Mutating a minibinder against a Microbacterium SixA phosphatase

The target was a SixA phosphatase family protein from Microbacterium.

Target sequence: MIRLTIARHAKSDWSDGALSDHDRPLNRRGERDAPLMAARLTEADVHPAVLLSSTAVRALTTARVFGDALGLPVDARQDLYGASADELLSAATSSGADDVMIVAHDPGMTDLAGRLSRGRIDRMPTCAIATFAWETDDWTLVDAIEPASWDHLTPR

Starting binder: MSAAQALRKVMIELAEAAKKGDSKEAEKAYKKHKKAIKKAKKAGFSDDELDNIQDLYNYLKKQHEKHPEKFKKRAEKLKKVIEASKDENTFPF

The two are predicted to dock like this:
């Protein structure tokens, strides 16, 4: 069985105009949402073998909160900064694992979640998590078949 | 021009540069983006709105630079979404 968990980074802080976009940190809401959503992952028995993240500070900070809760190191990847849905899926398929989590950015996250849920997920707000499971061991099939189960968690 | 109109113009120009494979036009759009974001902050755009706008910009920039031929069709679709939005004073993403 293949599992993919995708998450959009938590809310970021726009108050410091001197920072590059890549280095922009979480805001206070994002700092609260990330641990709350990490607890939701453990309550849902989400246990990925690999945790990938964009290198952007807002994504990496979110992913480190998730990694602490899941007992996983974060594999920071620059190619996930501004990644498309196809690039997000490719990162999962090339990871060498059957259970993968990725923390990255829109529009790729919303596009991928919508595609894999067959249109059921219309939006990935910041810090949202979508989890998918397929009855196959072949990553090349996940885009072609309907998942056996999926879930969509948003911070409220 | 409003902050929303400035942001729309940047995204359309970047999508057009992607369609043409024109790196010089893309560089002009990159410079305009910085100004448009500052204008949006002054206009009171929320952190959520700015996150969405910047994430879209980062995506367009990367796809143009890394996958120009593959991205041409998607750039056309994104441009059409922006142009089909009837309220020029809002940003549709």
């Amino acid at each position: 069985m293949i599992r993919l968990t995708i998450a959009r980074h938590a809310k970021s802080d726009w108050s410091d105009g001197a920072l590059s976009d890549h280095d922009r940190p979480l805001n206070r809401r994002g700092e609260r949402d990330a641990p709350l959503m990490a607890a939701r992952l453990t309550e849902a028995d989400v246990h990925p073998a690999v945790l990938l993240s964009s290198t952007a500070v807002r994504a990496l900070t979110t992913a480190r909160v998730f990694g602490d809760a899941l007992g996983l190191p974060v594999d920071a990847r620059q190619d996930l900064y501004g990644a498309s849905a196809d690039e997000l899926l490719s990162a999962a398929t090339s990871s060498g694992a059957d259970d993968v989590m990725i923390v990255a950015h829109d529009p790729g996250m919303t596009d991928l979640a919508g595609r894999l849920s067959r249109g059921r997920i219309d939006r990935m707000p910041t810090c949202a998590i979508a989890t998918f499971a397929w009855e196959t061991d072949d990553w090349t099939l996940v885009d072609a078949i309907e998942p056996a189960s999926w879930d969509h968690l948003t911070p409220r | 021009m409003s902050a929303a109109q400035a942001l729309r113009k940047v995204m359309i120009e970047l999508a057009e540069a992607a369609k043409k494979g024109d790196s010089k036009e893309a560089e002009k759009a990159y410079k305009k983006h910085k100004k448009a974001i500052k204008k949006a902050k002054k206009a009171g755009f929320s952190d959520d709105e700015l996150d969405n706008i910047q994430d879209l910009y980062n995506y367009l920039k990367k796809q143009h630079e890394k996958h120009p031929e593959k991205f041409k069709k998607r750039a056309e679709k994104l441009k059409k979404v922006i142009e089909a939005s009837k309220d020029e004073n809002t940003f549709p993403f």

All structures and binding outcomes here were predicted by computer, and none was measured experimentally.

The first candidate changed the binder's third helix: D to S at position 48, L to F at 56, Y to F at 59 and Q to N at 63. Predicted binding was greatly reduced. Both phenylalanines kept the earlier packing against target P107, but neutral S48 lost the salt bridge to target K11. The shorter N63 gave up hydrogen bonds to the target's G82 backbone and E87, binder H67 also let go of E87, and the pose shifted. The polar losses were the likelier cause.

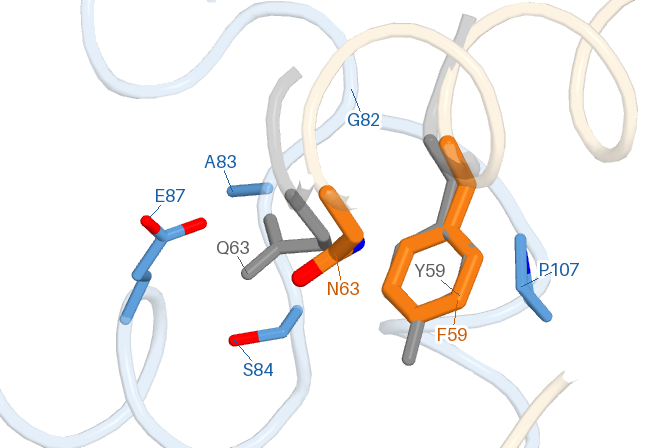
Y to F at 59 and Q to N at 63 near target G82, S84, E87 and P107, with old side chains gray, new ones orange and target residues blue. Here and below, any dashes link polar atoms that lie close in one sampled model; the text goes by what most predictions agree on, which may be fewer bonds.

Next came K to S at position 41, D to Q at 48, Y to D at 59 and R to H at 74. This ranked far lower than the incumbent, still the starting binder, and had no reliable pose. D48 and R74 had formed salt bridges with target K11 and D111, which their replacements were poorly suited to keep. Position 59 also traded a packing ring for a small acid.

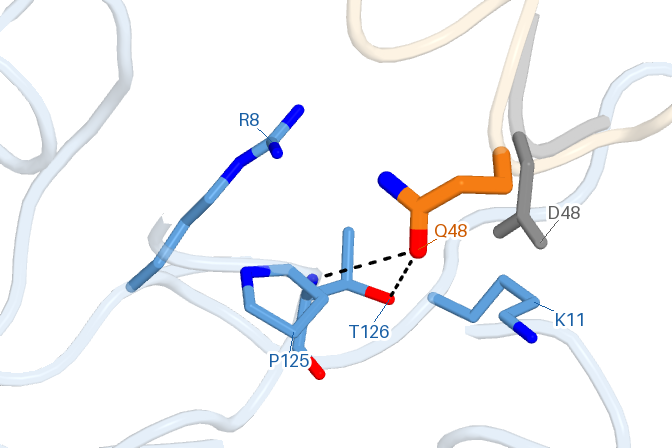
D to Q at 48 near target R8, K11 and T126.

Combining D to K at position 48, L to W at 50, L to F at 56 and K to A at 70 was predicted to be very damaging. K48 only grazed target K11, as might be expected of like charges. W50 still lay against target W14, but I37 and K41 in the binder's second helix no longer did, perhaps displaced by its bulk. Binder D51 lost its salt bridge to target R24, and new contacts with target H9, H105 and T126 did not compensate.

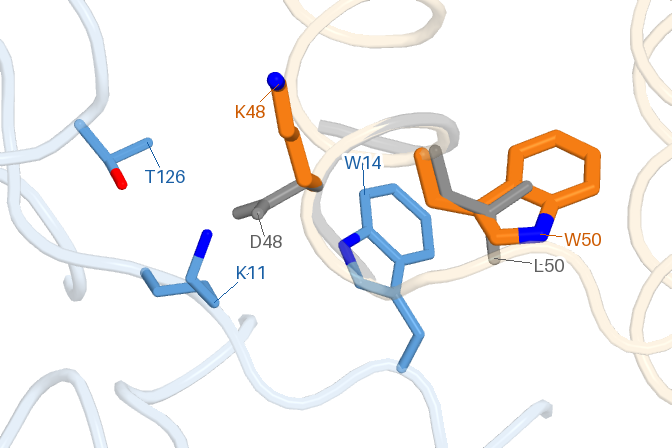
D to K at 48 and L to W at 50 beside target K11, W14 and T126.

With D to P at position 48, L to E at 50, Y to R at 59 and R to K at 74, predicted affinity was much lower. The binder could not be placed with confidence. Proline removed the acid facing target K11 and may have strained the helix, while charges replaced side chains that had packed against target W14 and P107.

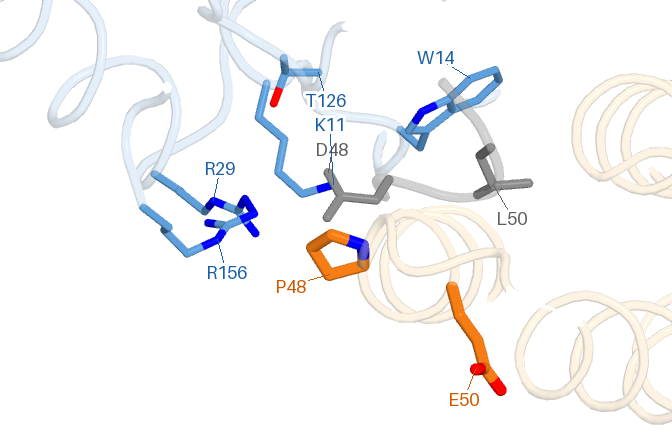
D to P at 48 and L to E at 50 near target K11, W14 and T126.

Another candidate carried D to H at position 47, L to V at 50, D to Q at 55 and N to H at 58. It ranked far lower, with its placement uncertain. Binder D55 had paired with target R8 and R58 and hydrogen-bonded to H9, a basic site that neutral glutamine probably suited poorly. The hydrogen bonds from binder D47 to target N27 and binder N58 to target D21 were also at stake.

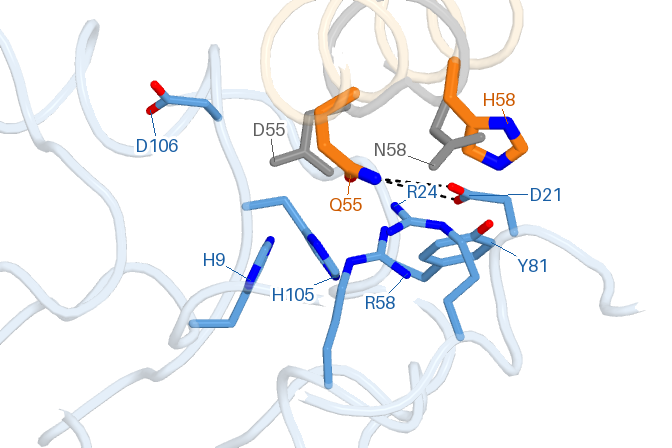
D to Q at 55 and N to H at 58 among target H9, D21, R58 and Y81.

K to H at position 41, D to M at 47, Y to I at 59 and F to A at 93 together reduced predicted binding sharply. No trustworthy pose emerged. The binder's terminal F93 had only brushed target R123, so likelier causes were losing D47's polar group near target N27 or the ring at 59.

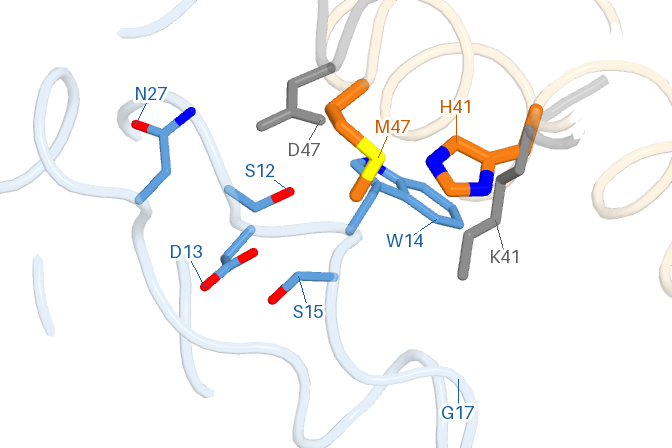
D to M at 47 and K to H at 41, overlaid on the earlier pose near target D13, W14 and N27.

Predicted affinity was far lower for I to V at position 37, N to V at 52, D to V at 55 and R to Q at 74. The docking was unresolved. Binder N52 had hydrogen-bonded to target R8 and R123, and D55 had also engaged R8. Valine side chains can neither hydrogen-bond nor balance those charges, and they favor helices only weakly.

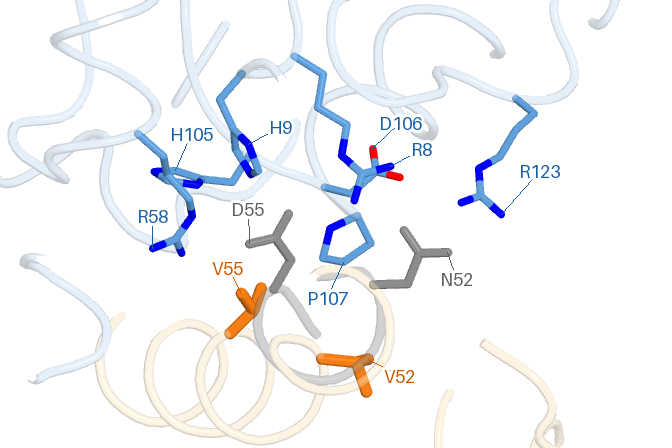
D to V at 55 and N to V at 52, overlaid on the earlier pose near target R8, H9, R58 and R123.

The set of S to T at position 2, Y to F at 59, S to D at 85 and N to D at 89 was predicted to be tolerated, ranking about level with the incumbent, which stayed. Positions 2, 85 and 89 lay in loops without steady target contact. F59 packed against target S84 and P107 as tyrosine had, suggesting that the hydroxyl was dispensable.

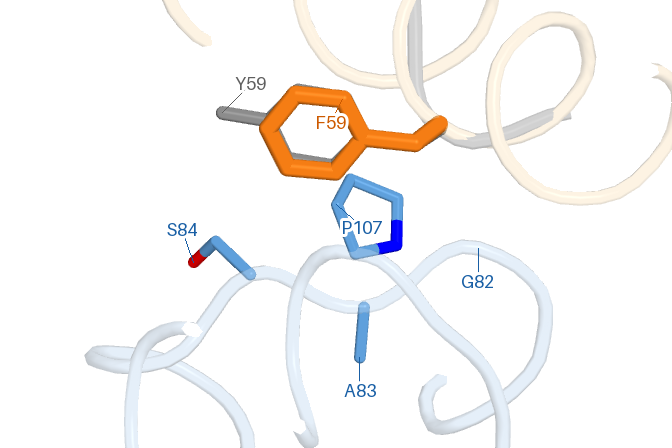
Y to F at 59 beside target G82, S84 and P107.

A candidate with S to T at position 2, E to D at 16, K to V at 41 and Y to F at 59 ranked higher, and it became the incumbent with all four mutations. V41 still packed against target W14, though without lysine's hydrogen bond to that residue's backbone. D16, in the first helix, made no steady target contact. Since T2 and F59 had just appeared without benefit, V41 or D16 probably helped. A compact nonpolar group may have suited the tryptophan, but the two were never separated.

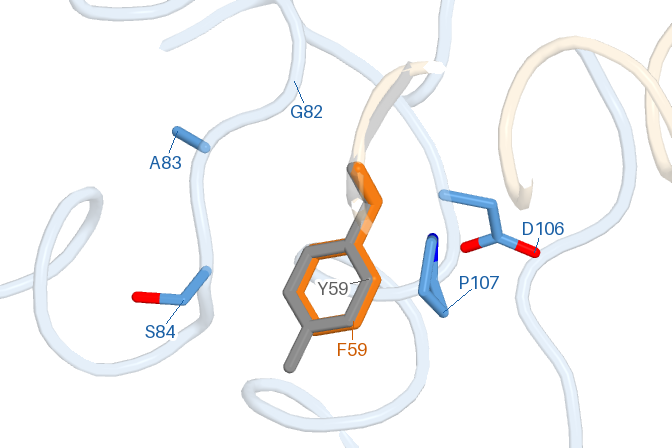
Y to F at 59 with target S84, D106 and P107.

On that background, D to I at position 47, F to L at 59, Q to Y at 63 and H to K at 67 were predicted to be severely damaging. No dependable pose was found. Binder Q63 and H67 had both hydrogen-bonded to target E87, a fit that differently shaped donors might not reproduce, and the ring at 59 was removed as well.

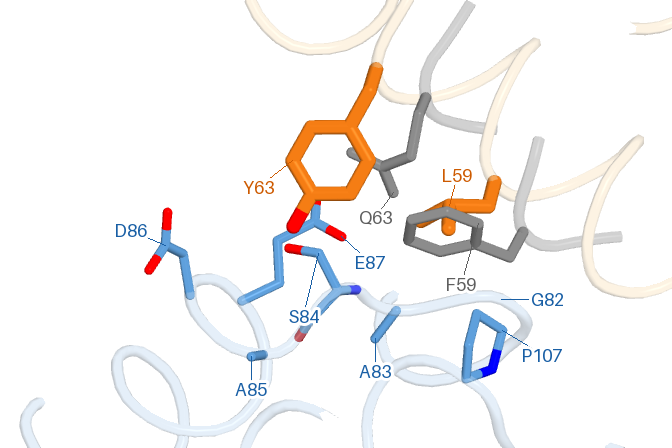
F to L at 59 and Q to Y at 63, overlaid on the earlier pose near target G82, S84, E87 and P107.

Predicted binding was much reduced by D to Q at position 47, L to A at 50, Q to R at 54 and L to Y at 56. The binding mode became uncertain. Binder D47, L50 and Q54 had lined one helix face against target W14. Alanine likely left a gap there, and arginine may have fitted poorly.

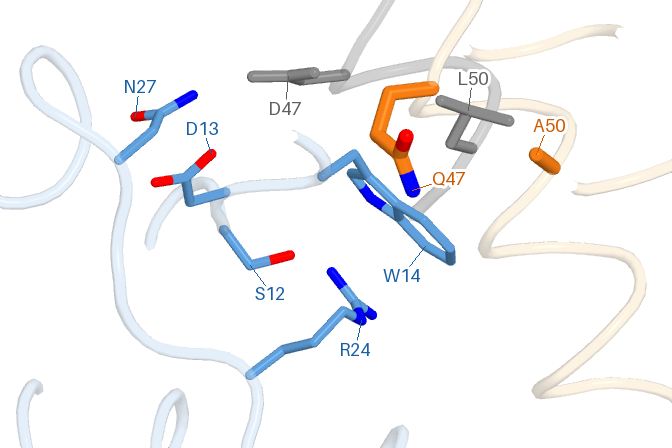
D to Q at 47 and L to A at 50, overlaid on the earlier pose near target D13, W14 and N27.

The following candidate had N to R at position 52, N to T at 58, F to V at 59 and K to Y at 62. It ranked far below the incumbent and lacked a credible pose. R52 put a positive charge where asparagine had bonded to target R8. Tyrosine could not replace K62's salt bridge to target E87, and lysine's hydrogen bond to the target's D79 backbone was also at risk.

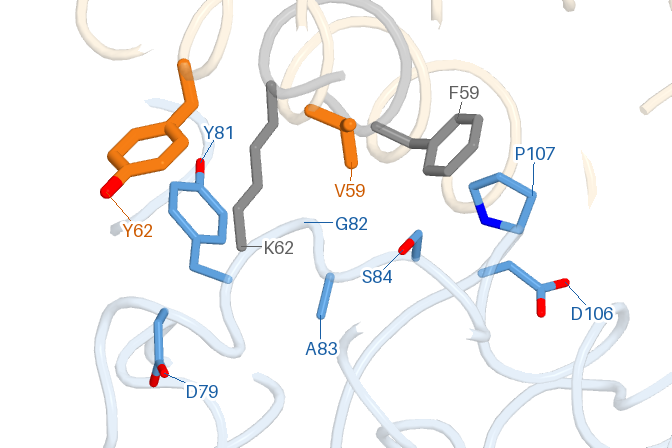
K to Y at 62 and F to V at 59 near target D79, Y81, G82 and P107.

D to A at position 47, D to V at 48, L to A at 50 and H to R at 67 gave much lower predicted affinity. The binder's position was again unclear. Removing the acids took away the polar partners of target N27 and K11, while A50 offered little surface to target W14. Any relief of repulsion between binder D47 and target D13 was evidently insufficient.

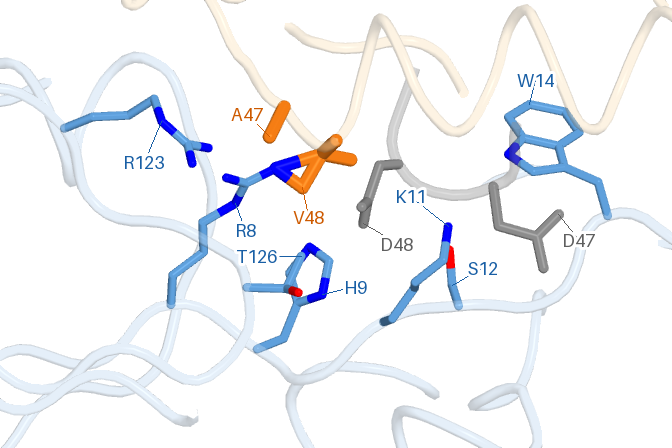
D to V at 48 and D to A at 47 near target K11, S12 and W14.

Introducing V to I at position 41, D to P at 47, L to R at 50 and Q to K at 63 was predicted to be highly damaging. No convincing complex resulted. Arginine replaced nonpolar packing against target W14, and proline removed the group bonded to target N27. Either could have masked any benefit of lysine near target E87.

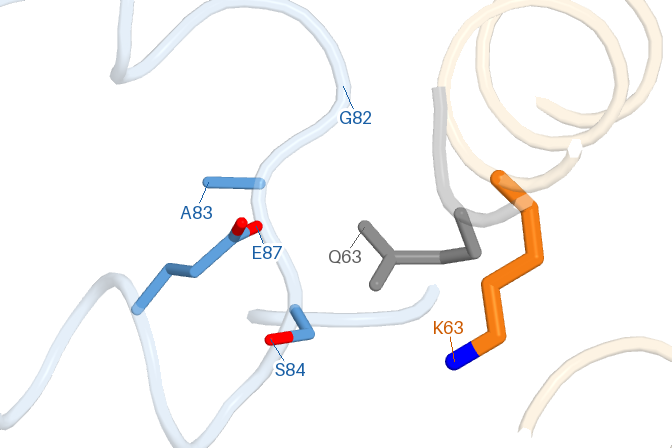
Q to K at 63, overlaid on the earlier pose near target G82, S84 and E87.

Then came L to Y at position 50, D to Q at 51, D to Y at 55 and K to L at 62. Predicted binding fell steeply, leaving no firm pose. Binder D51 had hydrogen-bonded to target S12 and W14 and paired with R24. Neutralizing it along with D55 and K62 probably stripped away much of the charge matching along this helix.

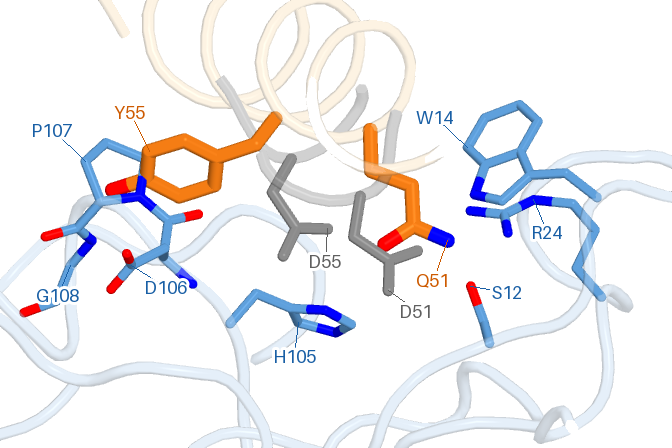
D to Y at 55 and D to Q at 51, overlaid on the earlier pose near target S12, W14, R24 and H105.

V to T at position 41, L to I at 50, L to R at 56 and F to W at 59 ranked far lower. T41 made only marginal contact with target W14, although I50 still packed there. R56 and W59 both lay against target P107, but K70 and R74 in the binder's fourth helix lost their salt bridges to target D86 and D111. The larger side chains may have pushed that helix away.

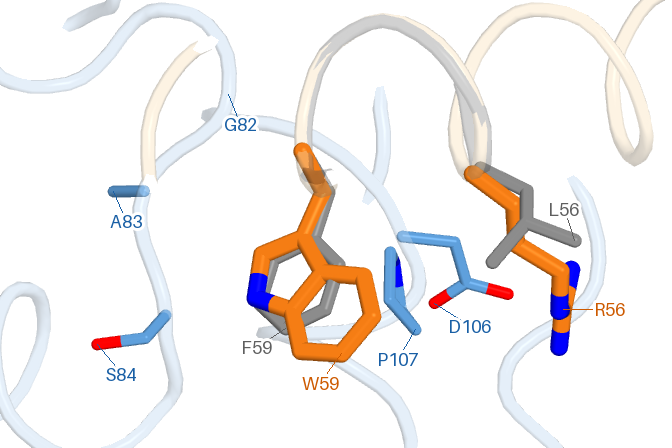
F to W at 59 and L to R at 56 beside target S84, D106 and P107.

S to K at position 23, A to I at 26, L to E at 78 and I to V at 82 were predicted to be advantageous, and all were carried into a new incumbent. None of these positions, in the second and fourth helices, touched the target steadily before or after. The contacts did not explain the gain, though an effect on the binder's own fold was possible.

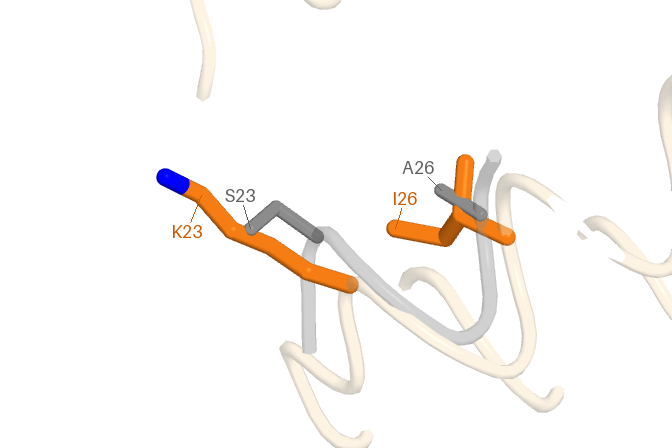
S to K at 23 and A to I at 26, with no target residue close enough to draw.

That candidate was the best overall, with a confidently modelled interface and a far higher rank than the start. It carried T2, D16, K23, I26, V41, F59, E78 and V82.

Final binder: MTAAQALRKVMIELADAAKKGDKKEIEKAYKKHKKAIKKAVKAGFSDDELDNIQDLYNFLKKQHEKHPEKFKKRAEKEKKVVEASKDENTFPF

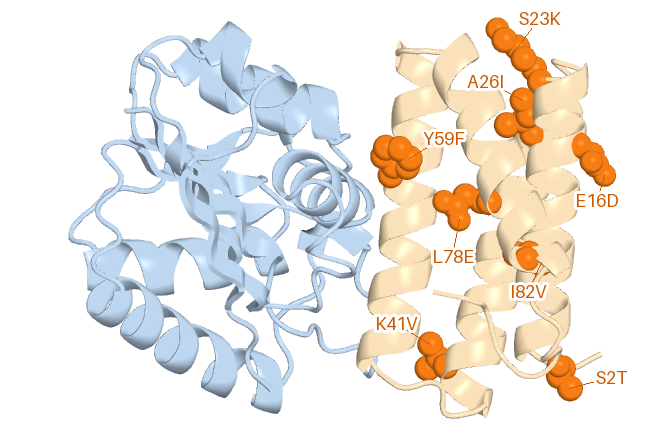
The whole final complex, with the target pale blue, the binder pale orange and side chains that differ from the start as orange spheres.

Mutations always came in groups, so the preferences at single positions are inferences. The predictions favored keeping the binder's third helix as the core of the interface. That meant aspartate at 48 for target K11, at 51 for S12 and W14, and at 55 for R8, H9 and R58, with D47, N52 and N58 hydrogen-bonding to target N27, R8 and D21. Binder K62, K70 and R74 supplied positive charges for target E87, D86 and D111.

For packing, they favored binder I37, L50 and Q54 around target W14, and L56 with phenylalanine or tyrosine at 59 against target P107. They disfavored combinations that removed the paired charges, put charge or proline into these packing and acidic sites, or resized the side chains at 50, 56 and 59 substantially. The predicted gains came from sets that left the third helix's polar side chains intact and mostly changed its surroundings.